# Changing a minibinder against YqeC, trial by trial

Our target was the bacterial selenium-dependent hydroxylase accessory protein YqeC.

Target sequence: MWYFRRINPVQSIHRLKYITFVGAGGKTSLIEHMARGLAEAGKTVAITTTTKIYAREPYRLIDGDSRPEEWEKPFVRVGKTLQGEKLTGVNFQDIIHLGRLYDVVLIEADGAKGKPIKFPASHEPVIPPFTDWIFVIAGLDALSKKVEDAVFRWELFCEAIPMDRHSIVTPEVFSGFFSDPILLKGVDKTRFTVVLNKYDALMAPGKATGLARNLISAGTVPTVIISSTLHHSFYEITRF

Starting binder sequence: DPLVFILEDDDELEILFLEDEDGNDVKEFVFTYTSDEDGNRYQAIFTTPADSDSKSDGTWERYKID

Backbone model:
């Protein structure tokens, strides 16, 4: 028996302080969507990173004095230093400091270069040990693409998993990413959710629901959300 | 009144994002199940605006498919 329902993802995290996001497939857009929803619910929100990201205005450096009443934006993006066109990541003490200034801190723990799915570098992800929850994100638009086109760090993926760069990301290949050496690397298994994003991009109907049920049935993943940030739609799938 | 589906192991659910005849973005929830009342297979299609999941914003149709 399976339970499929519309959820508001903001309601699942609005009482938490530190939420970390890993993976790919529209992770940045998902973080911003949740930040706006938290702000509409009356929360002060900081978005930060433990890795390098492009410096996009508006942003602040961690040493600046920023208070919610000084903002015209629903959230603030915070980096450590500006290094060319990139913000460097904050350290864990910086994140604790942000938690004193803001109700909620949303943390991007790796880069994805706009790809729908990824393989981690040796130093990735960088997850704070005090994070209250972890979202592991992959985009459903990875399906039916070549590995070299869909997978950020496909070279590392093909070294670790004997697979040709021209191979197609089948449902079986996609499901294989939700494992300890790949997307679950460094993830506390007691406090995470998988998000299969970009449901509106699927060409084959019903494949996201089946993928989610297969992931849960394999014992790999306790809970899956399928989502479209474009349509503001989030559906939780659970087994009972 | 949010949409909720309870799926048996042989049930299927699909969500399709489409345009209607007037060019409006809609979504269809395509649910395939076995009726407890008669044991027959049915396909129920619930159509809503793409940005809504309220029962009151949509319509549904049901087809026997056995």
């Amino acid at each position: 028996m399976w339970y499929f329902r519309r959820i508001n993802p903001v309601q699942s995290i609005h009482r938490l302080k530190y939420i970390t996001f890993v993976g790919a497939g529209g992770k940045t857009s998902l973080i911003e969507h949740m930040a706006r929803g938290l702000a509409e619910a009356g929360k002060t929100v900081a978005i930060t990173t433990t890795t390098k990201i492009y410096a996009r205005e508006p942003y602040r450096l961690i040493d600046g004095d920023s208070r919610p009443e000084e903002w015209e934006k629903p959230f603030v993006r915070v980096g450590k230093t500006l290094q060319g066109e990139k913000l460097t990541g904050v350290n864990f003490q910086d994140i604790i400091h942000l938690g004193r200034l803001y109700d909620v801190v949303l943390i991007e723990a790796d880069g994805a270069k706009g790809k729908p799915i990824k393989f981690p570098a040796s130093h990735e992800p960088v997850i704070p040990p005090f994070t209250d929850w972890i979202f592991v994100i992959a985009g459903l638009d990875a399906l039916s693409k070549k590995v070299e086109d869909a997978v950020f760090r496909w070279e590392l993926f093909c070294e670790a998993i004997p697979m040709d760069r021209h191979s197609i990301v089948t449902p079986e290949v996609f499901s294989g990413f939700f494992s300890d050496p790949i997307l679950l690397k460094g993830v506390d298994k007691t406090r995470f959710t998988v998000v299969l994003n970009k449901y509106d991009a699927l060409m084959a109907p019903g494949k996201a629901t089946g993928l989610a049920r297969n992931l849960i049935s394999a014992g790999t993943v306790p809970t899956v959300i399928i989502s479209s940030t474009l349509h503001h739609s989030f559906y939780e799938i659970t087994r009972f | 009144d949010p949409l909720v589906f309870i799926l048996e192991d042989d049930d299927e659910l699909e969500i399709l994002f489409l345009e209607d005849e007037d060019g409006n973005d809609v979504k269809e929830f395509v649910f395939t199940y076995t009726s407890d009342e008669d044991g027959n297979r049915y396909q129920a299609i619930f159509t809503t605006p793409a940005d809504s999941d309220s029962k009151s914003d949509g319509t549904w149709e049901r087809y026997k498919i056995d």

Every structure here was computed rather than measured, so take each effect on binding as a prediction.

## Trial 1: F5Y+E8F+I15H

Here is the call for F5Y+E8F+I15H: predicted binding was sharply down. In the starting binder, our first parent sequence, Phe5 paired its backbone with target Phe4, and Glu8 lay against target Met1. Binder Ile15 nestled among target Phe4, Tyr199 and Tyr235. A more polar histidine may have suited that aromatic patch poorly, but the variant could not be placed reliably, and any of the changes could have contributed.

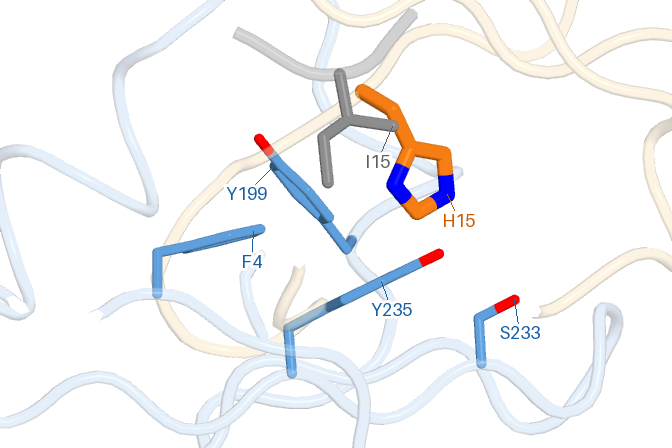
I15H laid onto the parent's pose near target Phe4, Tyr199 and Tyr235, with the old side chain gray, the new one orange and target residues blue. These views use one predicted model apiece and draw its polar contacts as dashes; the description keeps to bonds found in a majority of the models.

## Trial 2: L7Y+L16F+S52K

The outcome of L7Y+L16F+S52K for engagement of the target was a large predicted loss. Binder Leu7 had lain against target Trp2 and bonded to its backbone. Binder Leu16 had rested on target Pro205, while binder Ser52 only grazed target Arg6. Aromatic rings may have been too bulky for the leucine sites, though no dependable complex emerged to show it.

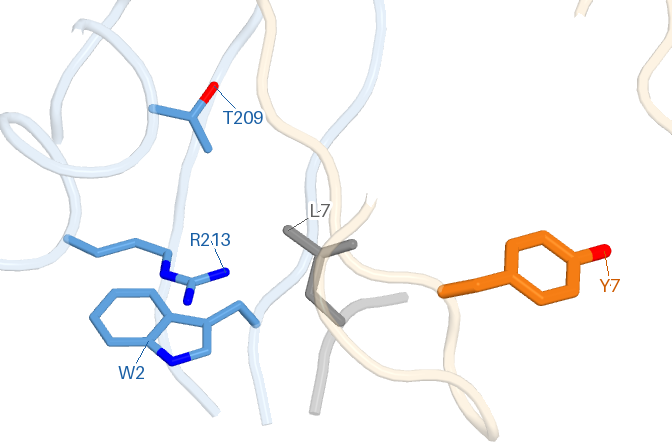
L7Y laid onto the parent's pose, with target Trp2, Thr209 and Arg213.

## Trial 3: L3Y+D11N+A50K

Here's the takeaway for L3Y+D11N+A50K: modelled binding deteriorated. Binder Leu3 and Ala50 had hardly reached the target, and binder Asp11 had made a backbone hydrogen bond to target Arg213. Removing a negative charge near that arginine could have mattered, but the variant's position was too uncertain to tell.

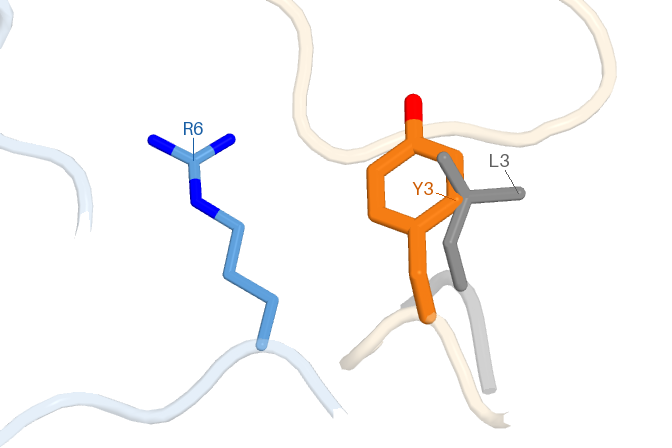
L3Y beside target Arg6.

## Trial 4: L7H+E8D+L13F

L7H+E8D+L13F was predicted to be strongly unfavorable for binding. Binder Leu7, Glu8 and Leu13 had touched target Trp2, Met1 and Phe4, respectively. So polarity, reach and bulk all changed along the same target strand, plausibly spoiling the fit. There was no trustworthy arrangement from which to read new contacts.

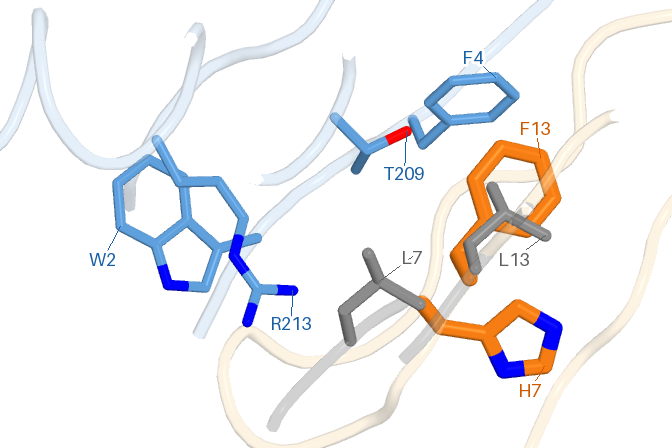
L13F and L7H laid onto the parent's pose, with target Trp2, Phe4, Thr209 and Arg213.

## Trial 5: F5S+A50I

Our note on F5S+A50I: it made the binder's expected hold on the target much weaker. Binder Phe5 had leaned on target Phe4, whereas binder Ala50 merely brushed target His231. Serine offers little nonpolar surface and favors strands less than phenylalanine does. That made F5S the likelier cause, although the variant found no convincing placement.

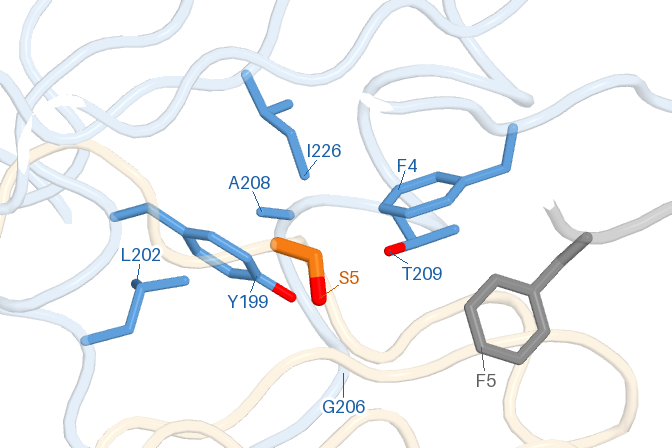
F5S laid onto the parent's pose, with target residues including Phe4, Tyr199 and Thr209.

## Trial 6: K27Q+V30I+D53Y

The call for K27Q+V30I+D53Y: predicted binding was up, by a wide margin. Consider target Arg6. Binder Lys27 had held a positive charge close to it. Neutral Gln27 instead touched and hydrogen-bonded to the arginine, while keeping the hydrogen bond to target Tyr235.

In a binder loop, Asp53 had formed a salt bridge with that same arginine. Tyr53 gave this up but spread across target Arg6, Ile7 and Asn8. Binder position 30 made no lasting contact before or after. Elsewhere, binder Leu3 gained contact with target Arg6 and binder Phe17 with target Ser233 and Tyr235, while binder Glu14 left target Pro205.

Relieved repulsion and broader packing probably explained the gain, though no change was tested alone. This variant became the parent sequence.

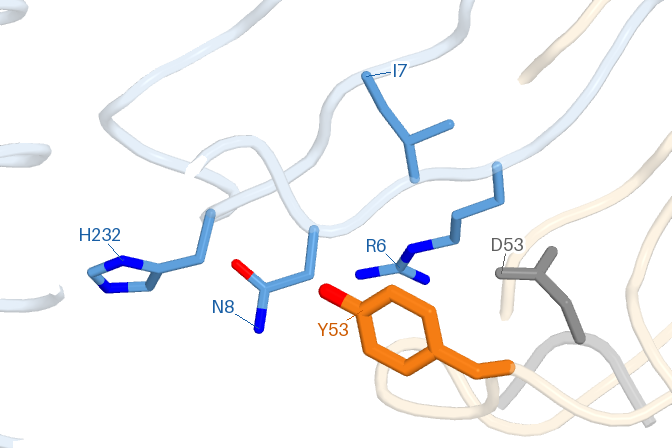
D53Y, with the old binder laid onto the new pose, near target Arg6, Ile7 and Asn8.

## Trial 7: V4Q+F5M+L7E

For engagement of the target, the computed outcome of V4Q+F5M+L7E was a heavy loss. All three sat in the binder's first strand, where Val4 had touched target Arg5, and Phe5 and Leu7 had paired with the target's backbone. Leu7 had also met the ring of target Phe4, presumably a poor neighbor for a charged glutamate. No reliable bound structure was available to check that.

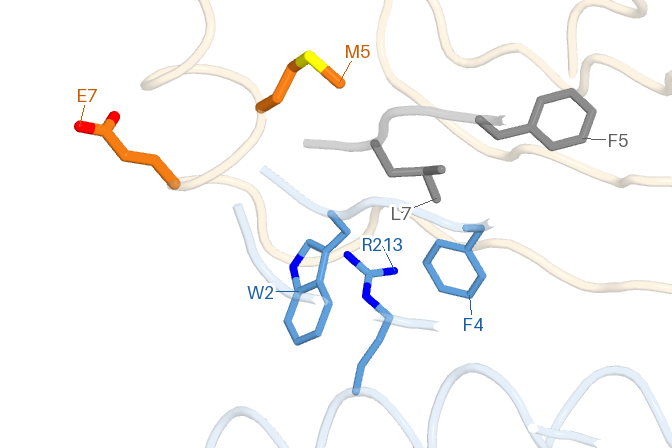
F5M and L7E laid onto the parent's pose, with target Trp2, Phe4 and Arg213.

## Trial 8: L16R+A44S

The takeaway for L16R+A44S: predicted binding deteriorated badly. Binder Leu16 had rested on target Pro205, and binder Ala44, in the fourth strand, had no regular partner on the target. The variant's placement was uncertain, leaving it open whether lost packing or a disturbed binder fold was responsible.

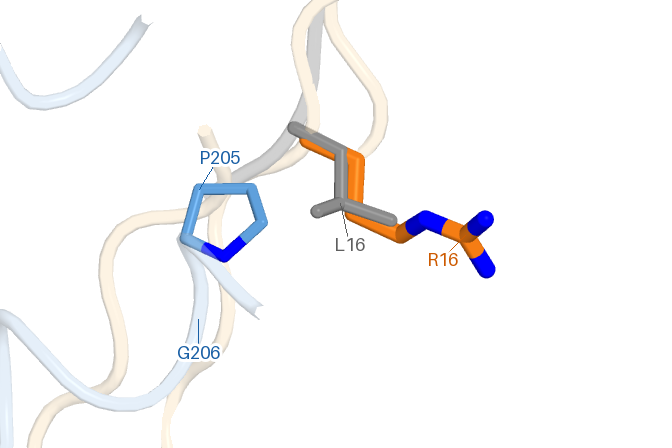
L16R laid onto the parent's pose, beside target Pro205 and Gly206.

## Trial 9: I6L+L16R+F17P

I6L+L16R+F17P was roughly neutral for modelled binding. Binder Leu6 kept contact with target Tyr3 but not Met1, and binder Arg16 let go of target Pro205. Binder Pro17 stayed on target His231, trading Ser233 and Tyr235 for Tyr199.

New hydrogen bonds may have compensated: binder Asp9 reached the backbone of target Met1, and binder Gln27 switched from target Arg6 to Tyr199. Notice that L16R was tolerated in this company, so losing the proline contact could not by itself explain the previous trial. The parent sequence stayed.

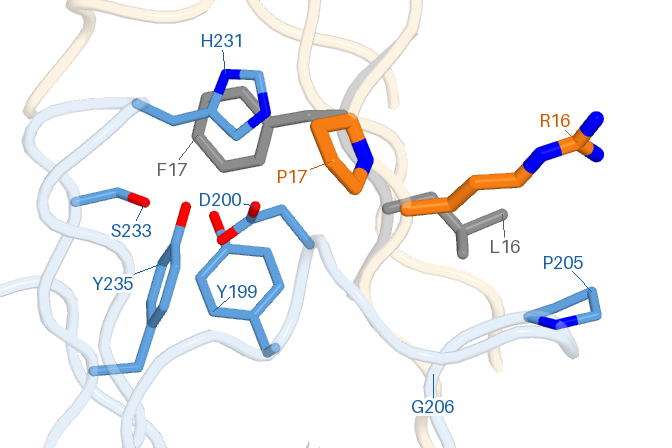
F17P and L16R with target Tyr199, Pro205, His231 and Tyr235.

## Trial 10: I15Q+S52Y

Our note on I15Q+S52Y: the binder was predicted to bind far worse. Binder Ile15 had sat against target Thr209 and Tyr235, and binder Ser52 had made a backbone hydrogen bond to target Arg6. A polar amide at a hydrophobic site was one plausible cost, and a bulky ring in the loop another. Without a credible complex, we could not separate them.

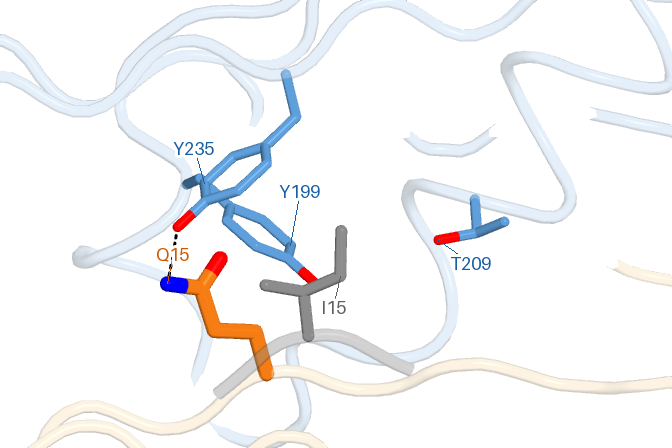
I15Q with target Tyr199, Thr209 and Tyr235.

## Trial 11: F5V+I15F+Y53T

Here is the call for F5V+I15F+Y53T: computed binding was far down. Binder Val5 preserved the backbone pairing with target Phe4, and binder Phe15 reached target Phe4, Tyr199, Ile226 and Tyr235. But binder Thr53 only skimmed target Arg6, and binder Phe17 lost target Tyr235. Giving up the tyrosine's broad contact may have outweighed anything gained at position 15, or the larger ring there may itself have fitted poorly.

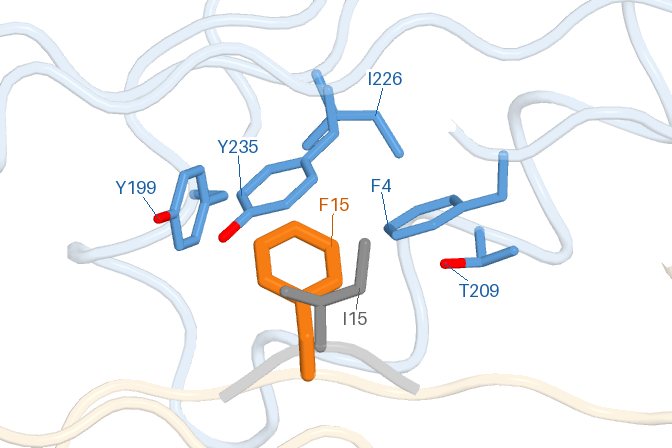
I15F among target Phe4, Tyr199, Ile226 and Tyr235.

## Trial 12: L16F+Q27I+Y53T

The outcome of L16F+Q27I+Y53T was a steep loss in predicted engagement. The variant had no well-defined position, so we can only reason from chemistry. Isoleucine could not supply binder Gln27's side-chain hydrogen bonds to target Arg6 and Tyr235, and threonine lacked the reach of binder Tyr53. L16F also added bulk beside target Pro205.

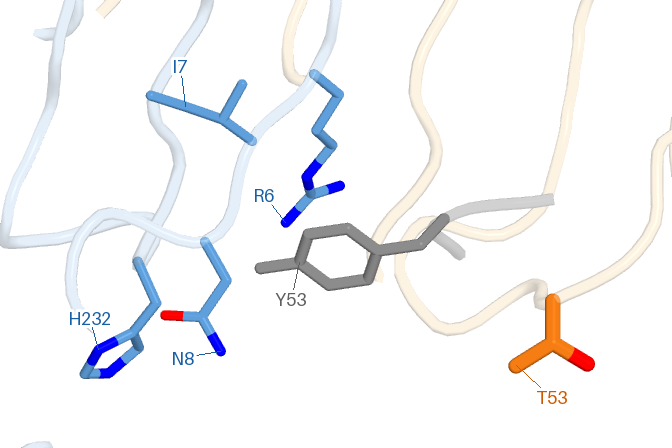
Y53T laid onto the parent's pose, with target Arg6, Ile7 and Asn8.

## Trial 13: V4S+F17L

Here's the takeaway for V4S+F17L: expected binding held about steady. Binder Ser4 kept valine's contact with target Arg5, and also touched and hydrogen-bonded to target Tyr3. Binder Leu17 remained on target His231, exchanging Ser233 and Tyr235 for Tyr199. Either both changes mattered little or they offset each other, and the parent sequence was retained.

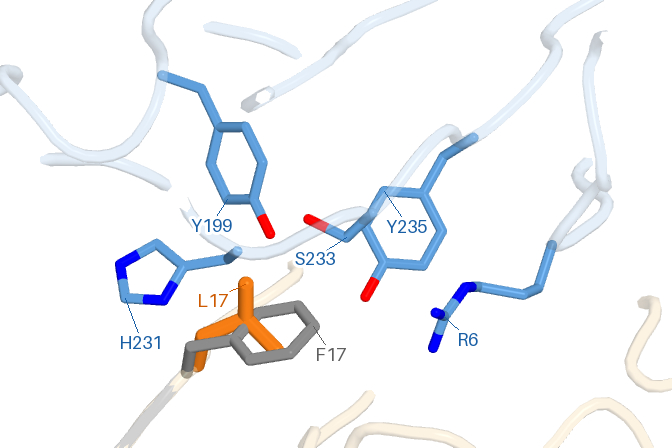
F17L with target Tyr199, His231, Ser233 and Tyr235.

## Trial 14: I6L+I15L

I6L+I15L was unfavorable for predicted binding. Binder position 6 kept target Tyr3 and swapped Met1 for Phe240. Binder position 15 kept target Tyr235 and swapped Thr209 for Phe4. Leucine and isoleucine are the same size and similarly greasy, so the loss suggested a role for shape, or for isoleucine's greater preference for strands.

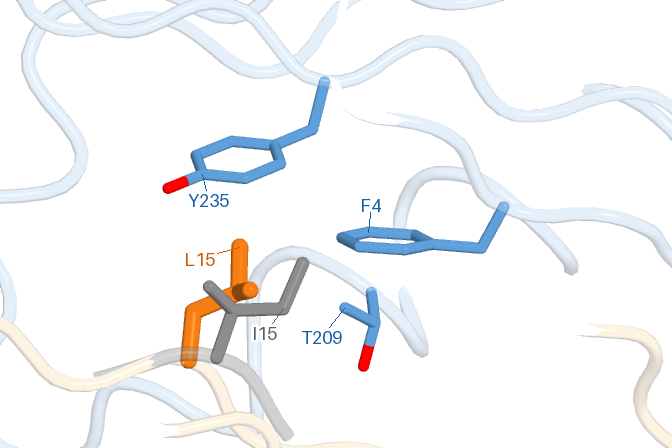
I15L with target Phe4, Thr209 and Tyr235.

## Trial 15: L3F+L13F+Y53D

Our note on L3F+L13F+Y53D: it made the modelled binding much worse. Both new binder phenylalanines preserved the leucines' contacts, and Phe13 added packing against target Thr209. Binder Asp53, however, scarcely met target Arg6 and did not recover its original salt bridge. Binder Ala50 lost its backbone hydrogen bond to that arginine, and binder Phe17 lost target Tyr235. Suspicion again fell on removing Tyr53.

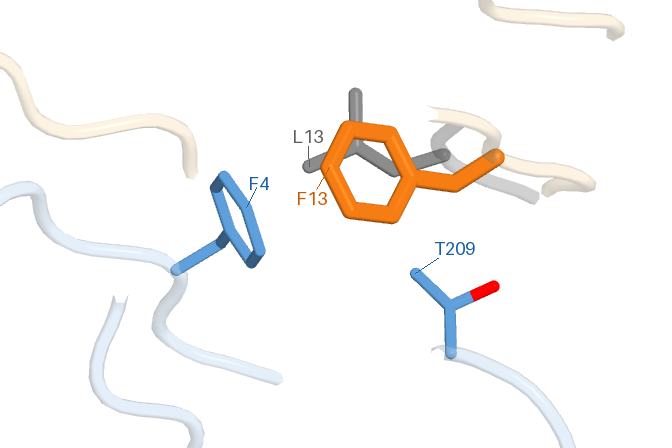
L13F beside target Phe4 and Thr209.

## Trial 16: L7I+F17L

The call for L7I+F17L: predicted binding was up. Binder Ile7 kept the backbone bond to target Trp2 and the contact with target Phe4. Binder Leu17 held on to target His231 while releasing Ser233 and Tyr235, so the contacts did not explain the gain. F17L had been neutral alongside V4S, which hinted that strand-favoring isoleucine helped, but L7I was never tested alone. Both changes entered the parent sequence.

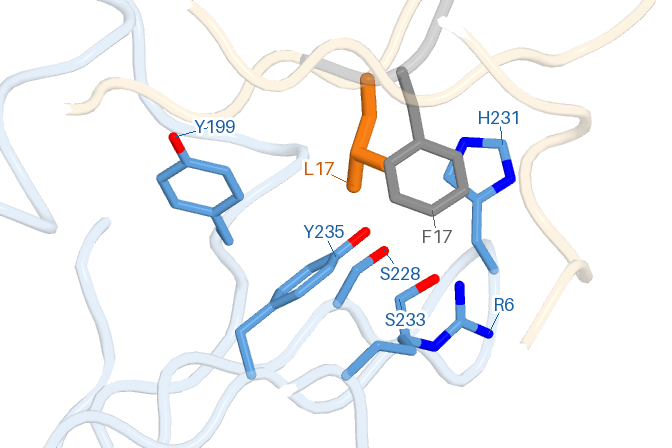
F17L with target residues including His231, Ser233 and Tyr235.

## Trial 17: I6L+L17P

The outcome of I6L+L17P for engagement of the target was a large computed loss. Binder Leu6 added contact with target Phe240, and binder Pro17 with target Tyr199, but binder Ile15 lost its backbone hydrogen bond to that tyrosine. Proline may have distorted the binder's second strand. Yet Leu6 and Pro17 had been tolerated in trial 9, alongside binder Leu7 and Arg16, so any penalty apparently depended on the surrounding sequence.

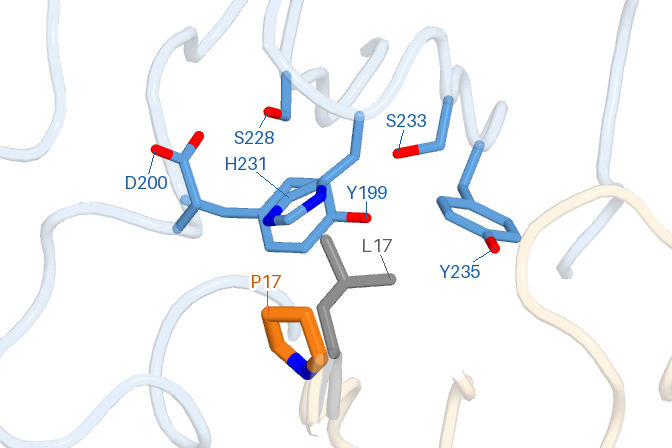
L17P with target Tyr199, Asp200, His231 and Tyr235.

## The design with L7I+F17L+K27Q+V30I+D53Y

The best design came from trial 16 and carried L7I+F17L+K27Q+V30I+D53Y. It was predicted to bind far better than the start, with a confidently modelled interface.

Final binder sequence: DPLVFIIEDDDELEILLLEDEDGNDVQEFIFTYTSDEDGNRYQAIFTTPADSYSKSDGTWERYKID

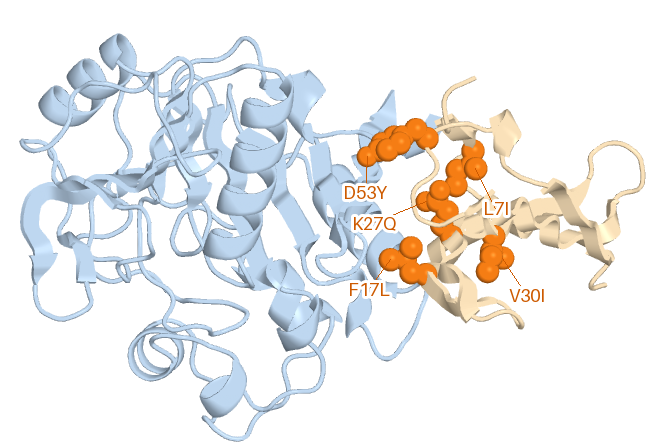
The whole final complex, with the target pale blue, the binder pale orange and side chains that differ from the start as orange spheres.

So what did this target want? The predictions favored a binder strand whose positions 3, 5 and 7 paired with the backbone of target Arg6, Phe4 and Trp2. Phenylalanine at 5 and isoleucine or leucine at 7 fared best. In the following loop, binder Asp9 hydrogen-bonded to target Trp2 and formed a salt bridge with target Arg239.

On the binder's second strand, they favored aliphatic side chains: Leu13 against target Phe4, and Ile15 among target Tyr199, Thr209 and Tyr235. Binder position 17, beside target His231, was more accommodating, and leucine sufficed. Around target Arg6, they favored a neutral hydrogen-bonding glutamine at binder position 27 and a broad aromatic tyrosine at 53.

Because changes always came in groups, the warnings are inferences too. The predictions argued against a positive charge at binder position 27, short side chains at 53, polar or aromatic residues at 7, and replacing Phe5, Leu13 or Ile15. Proline at 17 was a gamble that depended on its neighbors.